The site on acetylacetone-cleaving enzyme posed a problem of mixed chemistry. Much of it consisted of loops, including the enzyme's N-terminal segment, where exposed backbone groups lay among aromatic rings, prolines and acidic side chains. A binder had to cover the nonpolar surfaces while replacing the hydrogen bonds that polar groups would otherwise make with water.

Target sequence: MNQIQKPQDAYVQVDQVEWQDFPAQFHTGGVKWKLLHVSPEFGIWTVMFYCPNGSILLPHIHHGPAEGYVFDGILELRGGPENGGALCIKHGFLYEATGAEHEETKMLADTTFILQMVGPITWKTADGKDVNQTWSTAQDLWEQQTAA

Starting design, a helical minibinder of 67 residues: SLEEYYFSKFRSAAINLAAYLAFAAWRAENGLLDSPEARRKARRTLRVHMNIARDDRRRYIDYLRRR

Backbone model:
């Protein structure tokens, strides 16, 4: 926590960062995550996800823009094309506008993607509560999970 | 330092709130907030930004008082 005193360059070899369990309140099906970087200057946070086939990211709202890239797999966004959404597959780029609201995001294959977020998101958790997540709550969680 | 961390949380939240206000103004000027649903969603996001900035400011002030 005290190491965030001023902006610093960071160079991350992603395959040397160990996957951690994504909080159960935000998903089903064993999703893993990596926090790659936070930039407090503009409230930016960059996360990789590994999502097993059949896993689900629970409904959430982006309160700033987010951009992502799928390395492998299939994300069913907003219920897929039949429901006005999309399938985002390997080498797919995705953009989530400020105020974008998602119903469940379902994985139709083992899926690995990166997401860079600006500002907070709100999760509608499994117990019906709204929970906000920001660069700093993500950093606090990551530090807690990796301190062992 | 913990002081710098608490300040950076407040500063980030304030910057994101300011950016959102500019974006909301641009949307209004361009007719993108004309429907009741668009306005409702915009107010929801504004409220989240305002609440986070308020809470992070309070945490920073509370930290300073306890030091």
């Amino acid at each position: 926590m005290n190491q965030i005193q001023k902006p610093q360059d960071a160079y991350v070899q992603v395959d040397q960062v160990e996957w951690q369990d994504f909080p159960a309140q935000f998903h089903t099906g064993g999703v893993k995550w990596k926090l790659l970087h936070v930039s407090p200057e503009f409230g930016i946070w960059t996360v990789m996800f590994y999502c097993p086939n059949g896993s689900i990211l629970l409904p959430h709202i982006h309160h700033g823009p987010a951009e992502g890239y799928v390395f492998d797999g299939i994300l069913e966004l907003r219920g897929g094309p039949e429901n006005g959404g999309a399938l985002c597959i390997k080498h797919g780029f995705l953009y989530e506008a400020t105020g974008a609201e998602h119903e469940e995001t379902k994985m139709l294959a083992d899926t690995t993607f990166i997401l860079q977020m600006v500002g907070p998101i709100t999760w509608k958790t499994a117990d019906g509560k709204d929970v906000n997540q920001t660069w700093s709550t993500a950093q606090d969680l990551w530090e807690q999970q990796t301190a062992a | 330092s913990l002081e710098e961390y608490y300040f950076s949380k407040f500063r980030s939240a304030a910057i994101n709130l300011a950016a959102y206000l500019a974006f909301a103004a641009w949307r209004a000027e361009n007719g993108l907030l004309d429907s009741p649903e668009a306005r409702r969603k915009a107010r929801r996001t504004l409220r989240v930004h305002m609440n986070i900035a308020r809470d992070d400011r309070r945490r920073y002030i509370d930290y300073l008082r306890r030091r």

All structures and outcomes here were computed, not measured, and real binding may differ. In the starting model, the binder's first helix ran from the target's N-terminus past target Trp135 and Phe42 to Thr98, while its second helix lay against target His63 and Pro120. Each mutant was made from the best design so far and compared with it.

The first mutant had asparagine in place of Ser1 and phenylalanine in place of Asn16, and was predicted to bind much more weakly. Ser1, at the binder's tip, had no steady contact, whereas Asn16 in the first helix had hydrogen-bonded to the backbone of target Phe42. The mutant could not be placed reliably on the target. A phenyl ring cannot make that bond, which was a plausible cause, although the mutations were not tested separately.

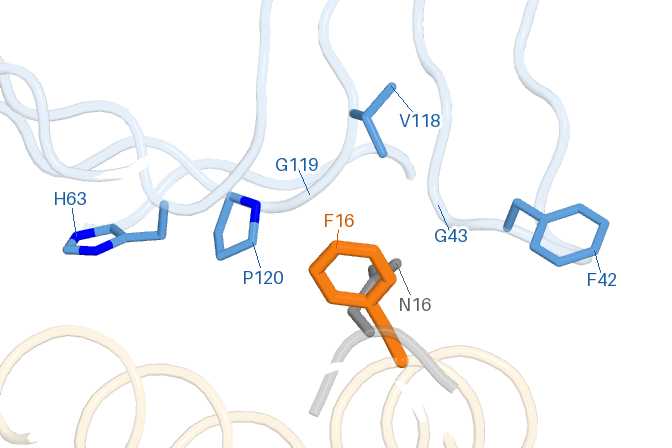
Phenylalanine in place of Asn16 near target Phe42, Gly43 and Val118, with the old side chain gray, the new one orange and target residues blue. Each close-up shows one of several predicted models, with close polar atoms joined by dashes; some don't hold up in repeat predictions, and the text doesn't count them.

Serine in place of Lys9, in the first helix, left predicted binding about the same. The lysine had rested against target Trp135 and Ser136, and the serine instead hydrogen-bonded to Ser136. The new bond apparently made up for the lost packing. The starting design was retained.

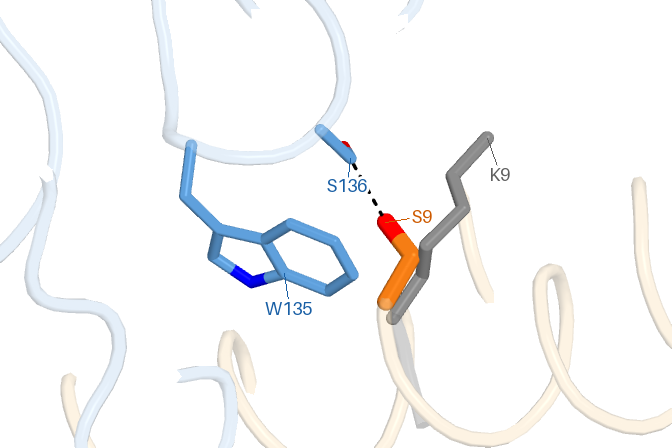
Serine in place of Lys9, beside target Trp135 and Ser136.

The next mutant combined aspartate in place of Ser1, tyrosine in place of Glu4 and serine in place of Lys9. It came out ahead in the prediction and became the best design so far. Asp1 formed a backbone-to-backbone hydrogen bond with target Ile4. Early in the first helix, where Glu4 had only grazed the target, Tyr4 lay along target Gln5, Lys6 and Pro7. Ser9 again bonded to target Ser136, while binder Ser12 lost its bond to the backbone of target Pro40 and its packing against Trp135. Since Ser9 alone had been neutral, the gain probably came from the closer hold on the target's N-terminal segment.

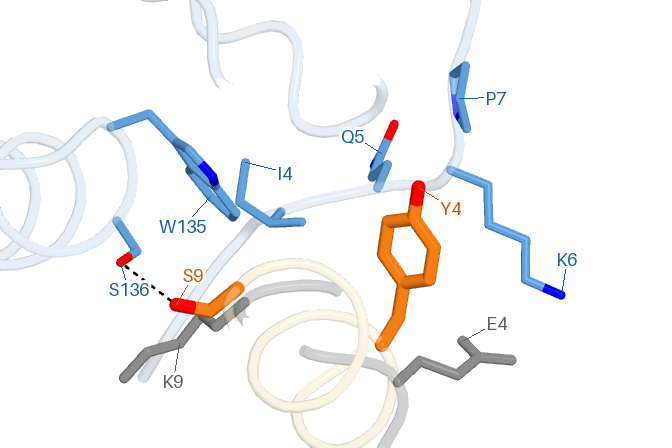
Tyrosine in place of Glu4 and serine in place of Lys9, with target Ile4 through Pro7, Trp135 and Ser136.

Aspartate in place of Tyr4 was predicted to diminish binding and was not kept. The short carboxylate reached only target Ile4, leaving Gln5 through Pro7 uncovered. Binder Asp1 and Tyr5 also lost their contacts with target Ile4, although binder Ser12 regained its earlier ones. The ring thus seemed both to cover this segment and to hold it near neighboring binder residues.

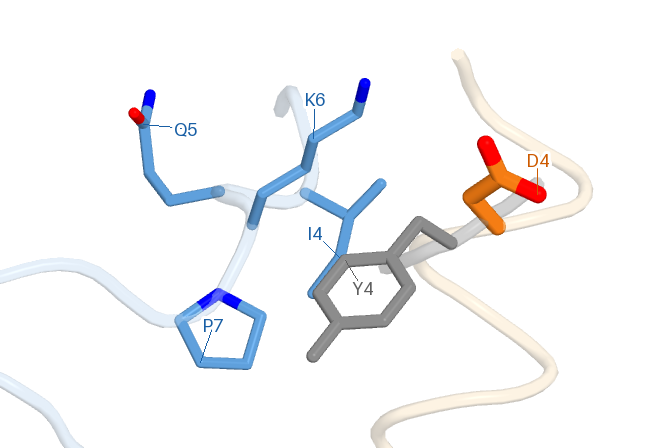
Aspartate in place of Tyr4, beside target Ile4, Gln5, Lys6 and Pro7.

With leucine in place of Asp1, threonine in place of Ser9 and tyrosine in place of Ile15, the design came out far behind in the prediction. Asp1 and Ser9 had bonded to target Ile4 and Ser136, and Ile15, midway along the first helix, had touched target Phe42 in the starting model. No dependable bound arrangement emerged, so the contacts could not show which mutation was responsible.

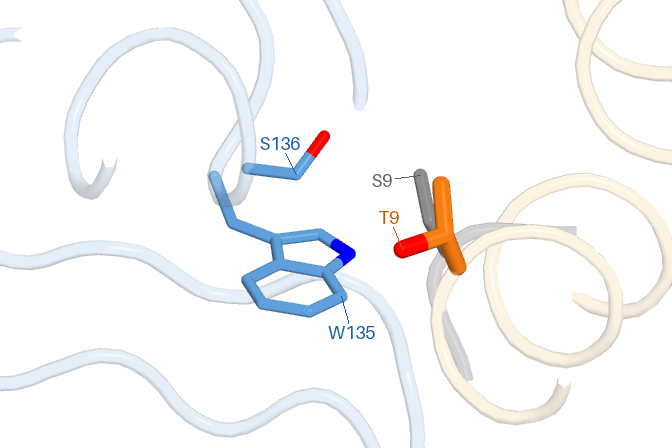
Threonine in place of Ser9, near target Trp135 and Ser136.

Glutamine in place of Asn16, phenylalanine in place of Val48 and tyrosine in place of His49 together were predicted to diminish binding sharply. In the second helix, Val48 and His49 had both leaned on target His63, with His49 also bonding to its backbone and touching target Pro120. The mutant's position was uncertain. Larger rings may have crowded this patch, and the longer amide of Gln16 may have missed the backbone of target Phe42.

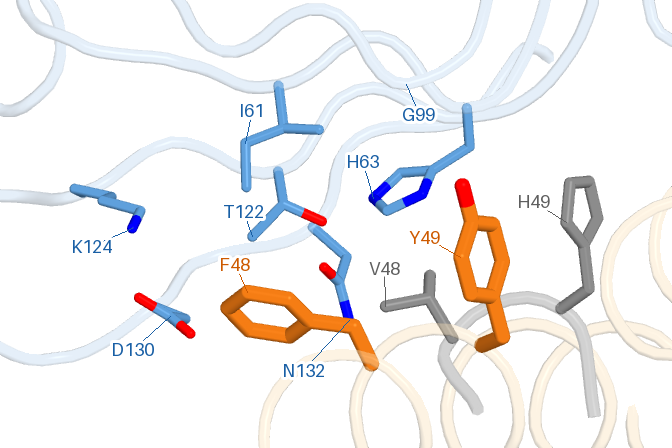
Phenylalanine in place of Val48 and tyrosine in place of His49, near target Ile61, His63, Thr122 and Asn132.

Another mutant carried glutamate in place of Tyr4, glutamate in place of Pro36 and valine in place of Ala53. It came out about level in the prediction and was not adopted. Glu4 merely brushed target Ile4, and binder Asp1 lost its backbone bond. Positions 36 and 53, in the second helix, had no steady target contact before or after. However, binder Arg59 gained a salt bridge to target Asp140, and binder Tyr5 packed against the same residue, which may have offset the loss of the ring.

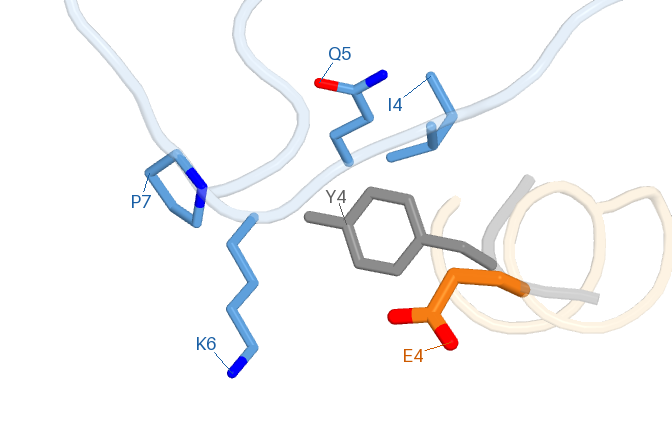
Glutamate in place of Tyr4, alongside target Ile4 through Pro7.

A mutant with methionine in place of Ser8, histidine in place of Thr45 and leucine in place of Ile52 was predicted to bind far more weakly. Ser8, in the first helix, had sat against target Trp135. In the second, Thr45 had hydrogen-bonded to target His63, and Ile52 had covered target Pro120, Asn132 and Thr134. With no reliable model of the new complex, it could only be inferred that these close fits tolerated added bulk or altered branching poorly.

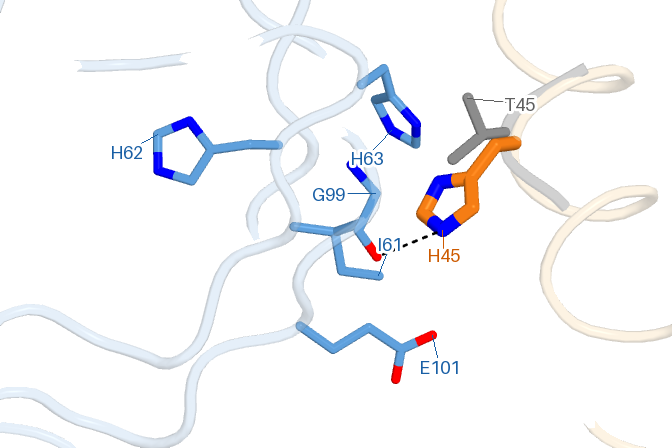
Histidine in place of Thr45, near target Ile61, His63 and Glu101.

Glutamine in place of Thr45 with tyrosine in place of Val48 fell far behind in the prediction. Both original side chains were compact and beta-branched, and both had packed against target His63. Their longer replacements may have held the helix away from that ring, but the new contacts could not be established.

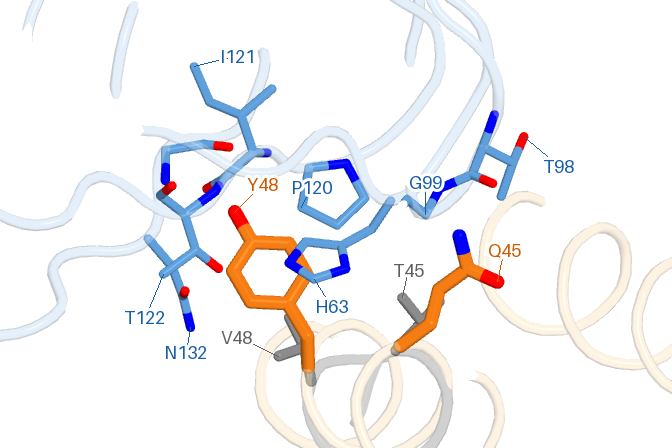
Tyrosine in place of Val48 and glutamine in place of Thr45, laid onto the earlier design's pose near target His63, Thr98, Pro120 and Asn132.

Aspartate in place of Leu2 was predicted to boost binding and was carried forward. At the start of the first helix, the leucine had made only glancing contact with target Asn2, whereas the aspartate hydrogen-bonded to it. A small acceptor apparently suited this polar end of the target better than a hydrocarbon. Aspartate is also generally favorable in the first turn of a helix, which may have contributed.

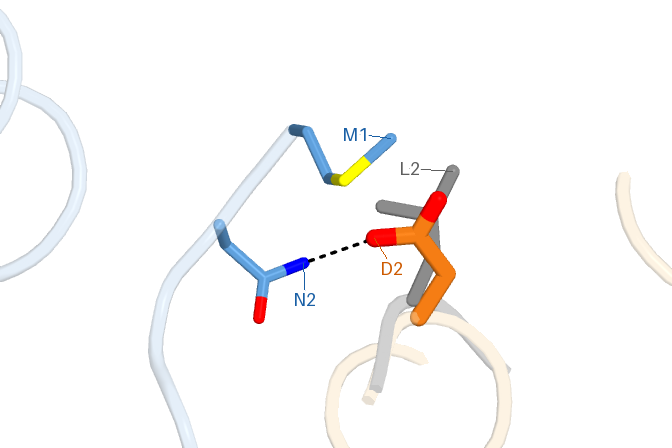
Aspartate in place of Leu2, beside target Met1 and Asn2.

Methionine in place of Arg44 and histidine in place of Val48 gave a mutant predicted to bind much more weakly. Arg44, in the second helix, had packed against target Ile61 and formed a salt bridge with Glu101, despite lying near the like charge of target Lys124. Val48 had touched target His63 and Pro120. The mutant found no well-defined placement, perhaps because methionine could not pair with the glutamate, or because a polar ring fitted badly in the valine's space.

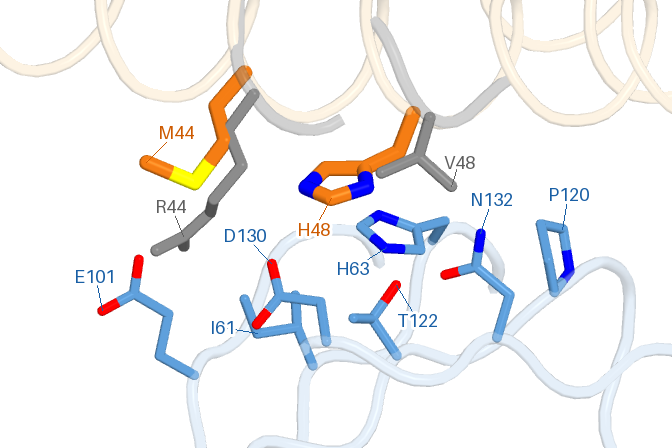
Histidine in place of Val48 and methionine in place of Arg44, with target Ile61, His63, Glu101 and Pro120.

Leucine in place of Asp1 and lysine in place of Tyr5 put the design far behind in the prediction. Leu1 lacked the backbone bond to target Ile4 and only skimmed target Gln3 and Gln5. From the first helix, Tyr5 had spanned target Asn2 and Ile4 on one side and Trp135 and Ser136 on the other, while hydrogen-bonding to Asp140. Lys5 kept the second side, bonded to target Gln139 and formed a salt bridge with Asp140, but lost the N-terminal segment. Binder Val48 also slipped off target Pro120. The new charge pair seemingly could not repay the contacts that the two mutations gave up.

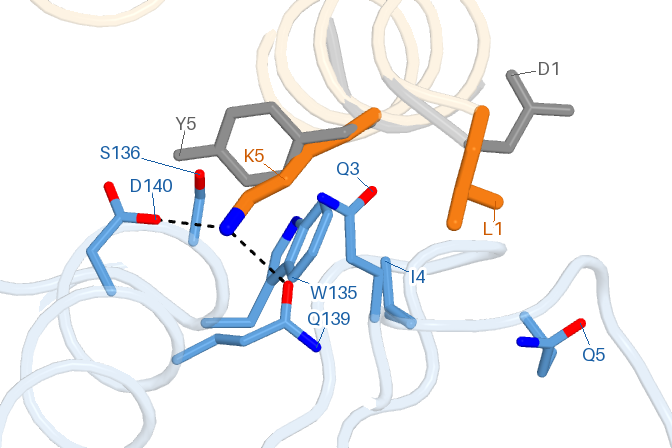
Lysine in place of Tyr5 and leucine in place of Asp1, with target Gln3 through Gln5, Trp135, Gln139 and Asp140.

Arginine in place of Asp1, valine in place of Tyr5 and valine in place of Asn16 were jointly predicted to diminish binding greatly. No trustworthy complex resulted. Valine was probably too short to span target Ile4 and Trp135 as Tyr5 had, and its side chain could not replace the bonds to target Asp140 or Phe42. The part played by Arg1 remained unknown.

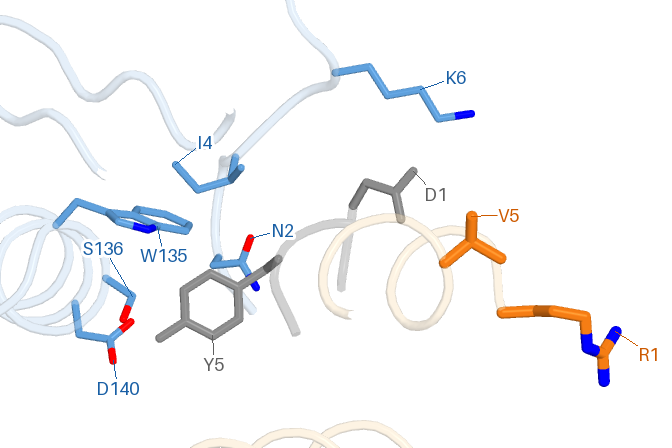
Valine in place of Tyr5 and arginine in place of Asp1, laid onto the earlier design's pose near target Asn2, Ile4, Trp135 and Asp140.

The mutant with leucine in place of Ser9 and tryptophan in place of His49 was predicted to bind far more weakly. Its contacts could not be assigned. Leucine had no hydroxyl to offer target Ser136, though the long Lys9 had been tolerated there. Suspicion therefore leaned toward the bulky indole, which may not have fitted where His49 had met target His63 and Pro120.

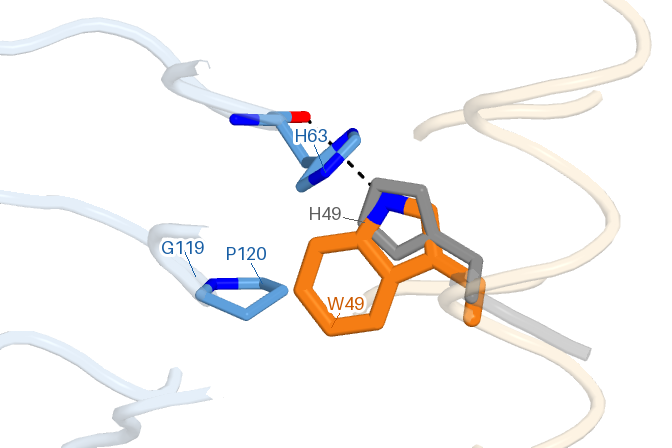
Tryptophan in place of His49, near target His63, Gly119 and Pro120.

Leucine in place of Ala22 made no appreciable difference to predicted binding and was not kept. Neither side chain at this first-helix position made lasting contact with the target, so the extra nonpolar surface presumably had nothing to engage.

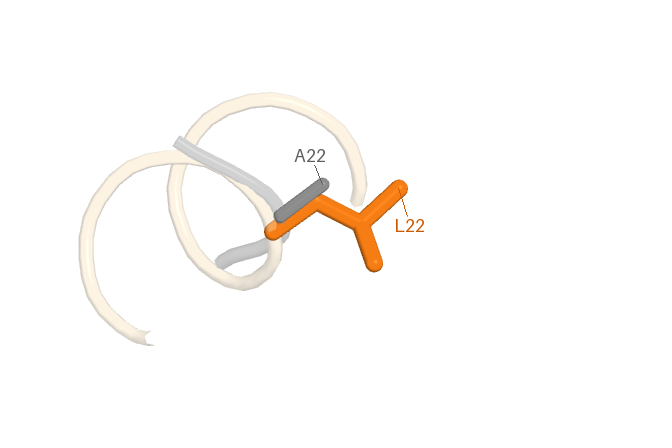
Leucine in place of Ala22, with no target residue close enough to be drawn.

With leucine in place of Phe23 and valine in place of Ala53, the mutant was predicted to bind more tightly and became the best design so far. Leu23, late in the first helix, rested on target Thr98 as the phenylalanine had, and position 53 still made no steady contact. The new interactions lay elsewhere: binder Arg27 bonded to the backbone of target Thr98, and binder Arg59 formed a salt bridge with target Asp140. The smaller leucine may have let Arg27 approach. The salt bridge had also appeared in the earlier mutant containing Val53, suggesting an indirect effect, but neither mutation was tested alone.

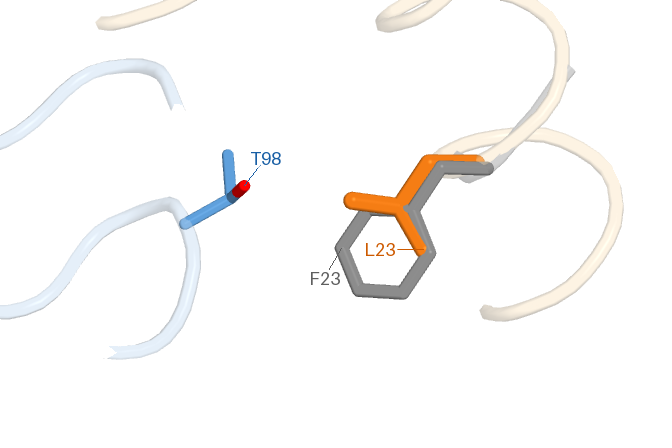
Leucine in place of Phe23, beside target Thr98.

Serine in place of Asp2, valine in place of Asn16 and phenylalanine in place of Leu23 came out far behind in the prediction. Asp2 had touched target Met1 and bonded to the backbone of Asn2, and Leu23 had met target Thr98. The mutant had no convincing placement. Earlier designs had docked with Phe23 and without Asp2, so losing the bond from Asn16 to target Phe42 seemed the likeliest cause.

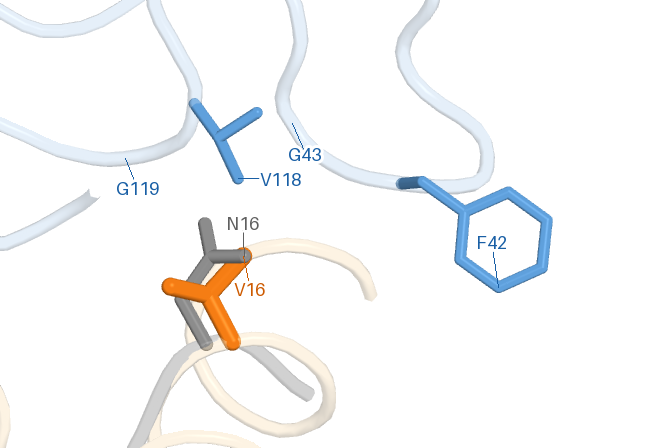
Valine in place of Asn16, near target Phe42, Gly43, Val118 and Gly119.

Phenylalanine in place of Tyr4 was predicted to diminish binding and was set aside. The ring still lay along target Ile4 through Pro7, but no longer reached target Pro40 as the tyrosine had. Only the hydroxyl had been removed, so its extra reach or its polarity appeared to matter, even without an identified hydrogen bond.

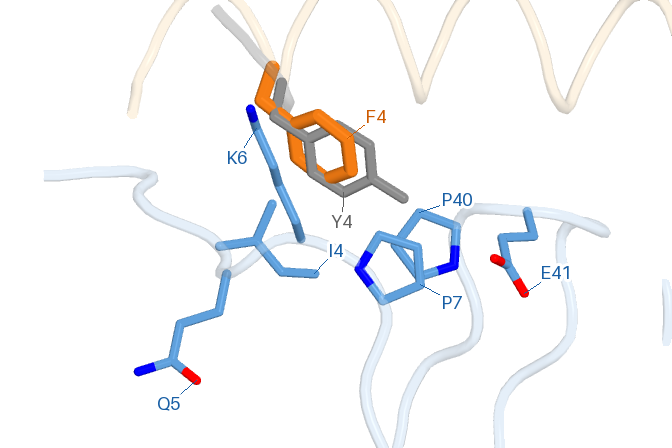
Phenylalanine in place of Tyr4, with target Ile4 through Pro7, Pro40 and Glu41.

The best design overall carried aspartate in place of both Ser1 and Leu2, tyrosine in place of Glu4, serine in place of Lys9, leucine in place of Phe23 and valine in place of Ala53. It was predicted to bind much more tightly than the starting design, and its interface was modelled with confidence.

Final sequence: DDEYYYFSSFRSAAINLAAYLALAAWRAENGLLDSPEARRKARRTLRVHMNIVRDDRRRYIDYLRRR

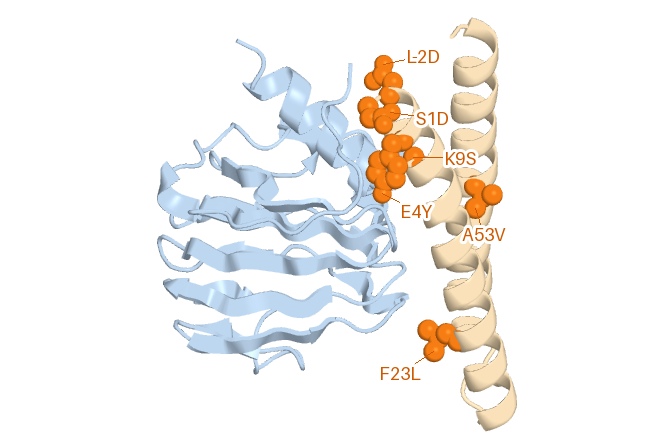
The whole final complex, with the target pale blue, the binder pale orange and the side chains that differ from the start as orange spheres.

Taken together, the predictions favored a binder that held the target's N-terminal segment through a backbone bond at position 1, aspartate at 2 and tyrosine at 4, where neither aspartate nor phenylalanine did as well. Binder Tyr5 linked that segment to target Trp135 and Asp140. Along the first helix, the favored design had serines at 8, 9 and 12 against target Trp135 and Ser136, a nonpolar side chain at 23, and Arg11, Asn16 and Arg27 bonding to the target's backbone. In the second helix, it kept Thr45, Val48, His49 and Ile52 fitted around target His63 and Pro120, flanked by Arg44 and Arg59 paired with target Glu101 and Asp140.

The predictions disfavored mutants that replaced binder Tyr5, Asn16 or Arg44, or enlarged positions 45, 48 or 49, although each of these changes came with other mutations. They favored preserving those short polar and compact side chains at the center of the interface and adding contacts at its edges.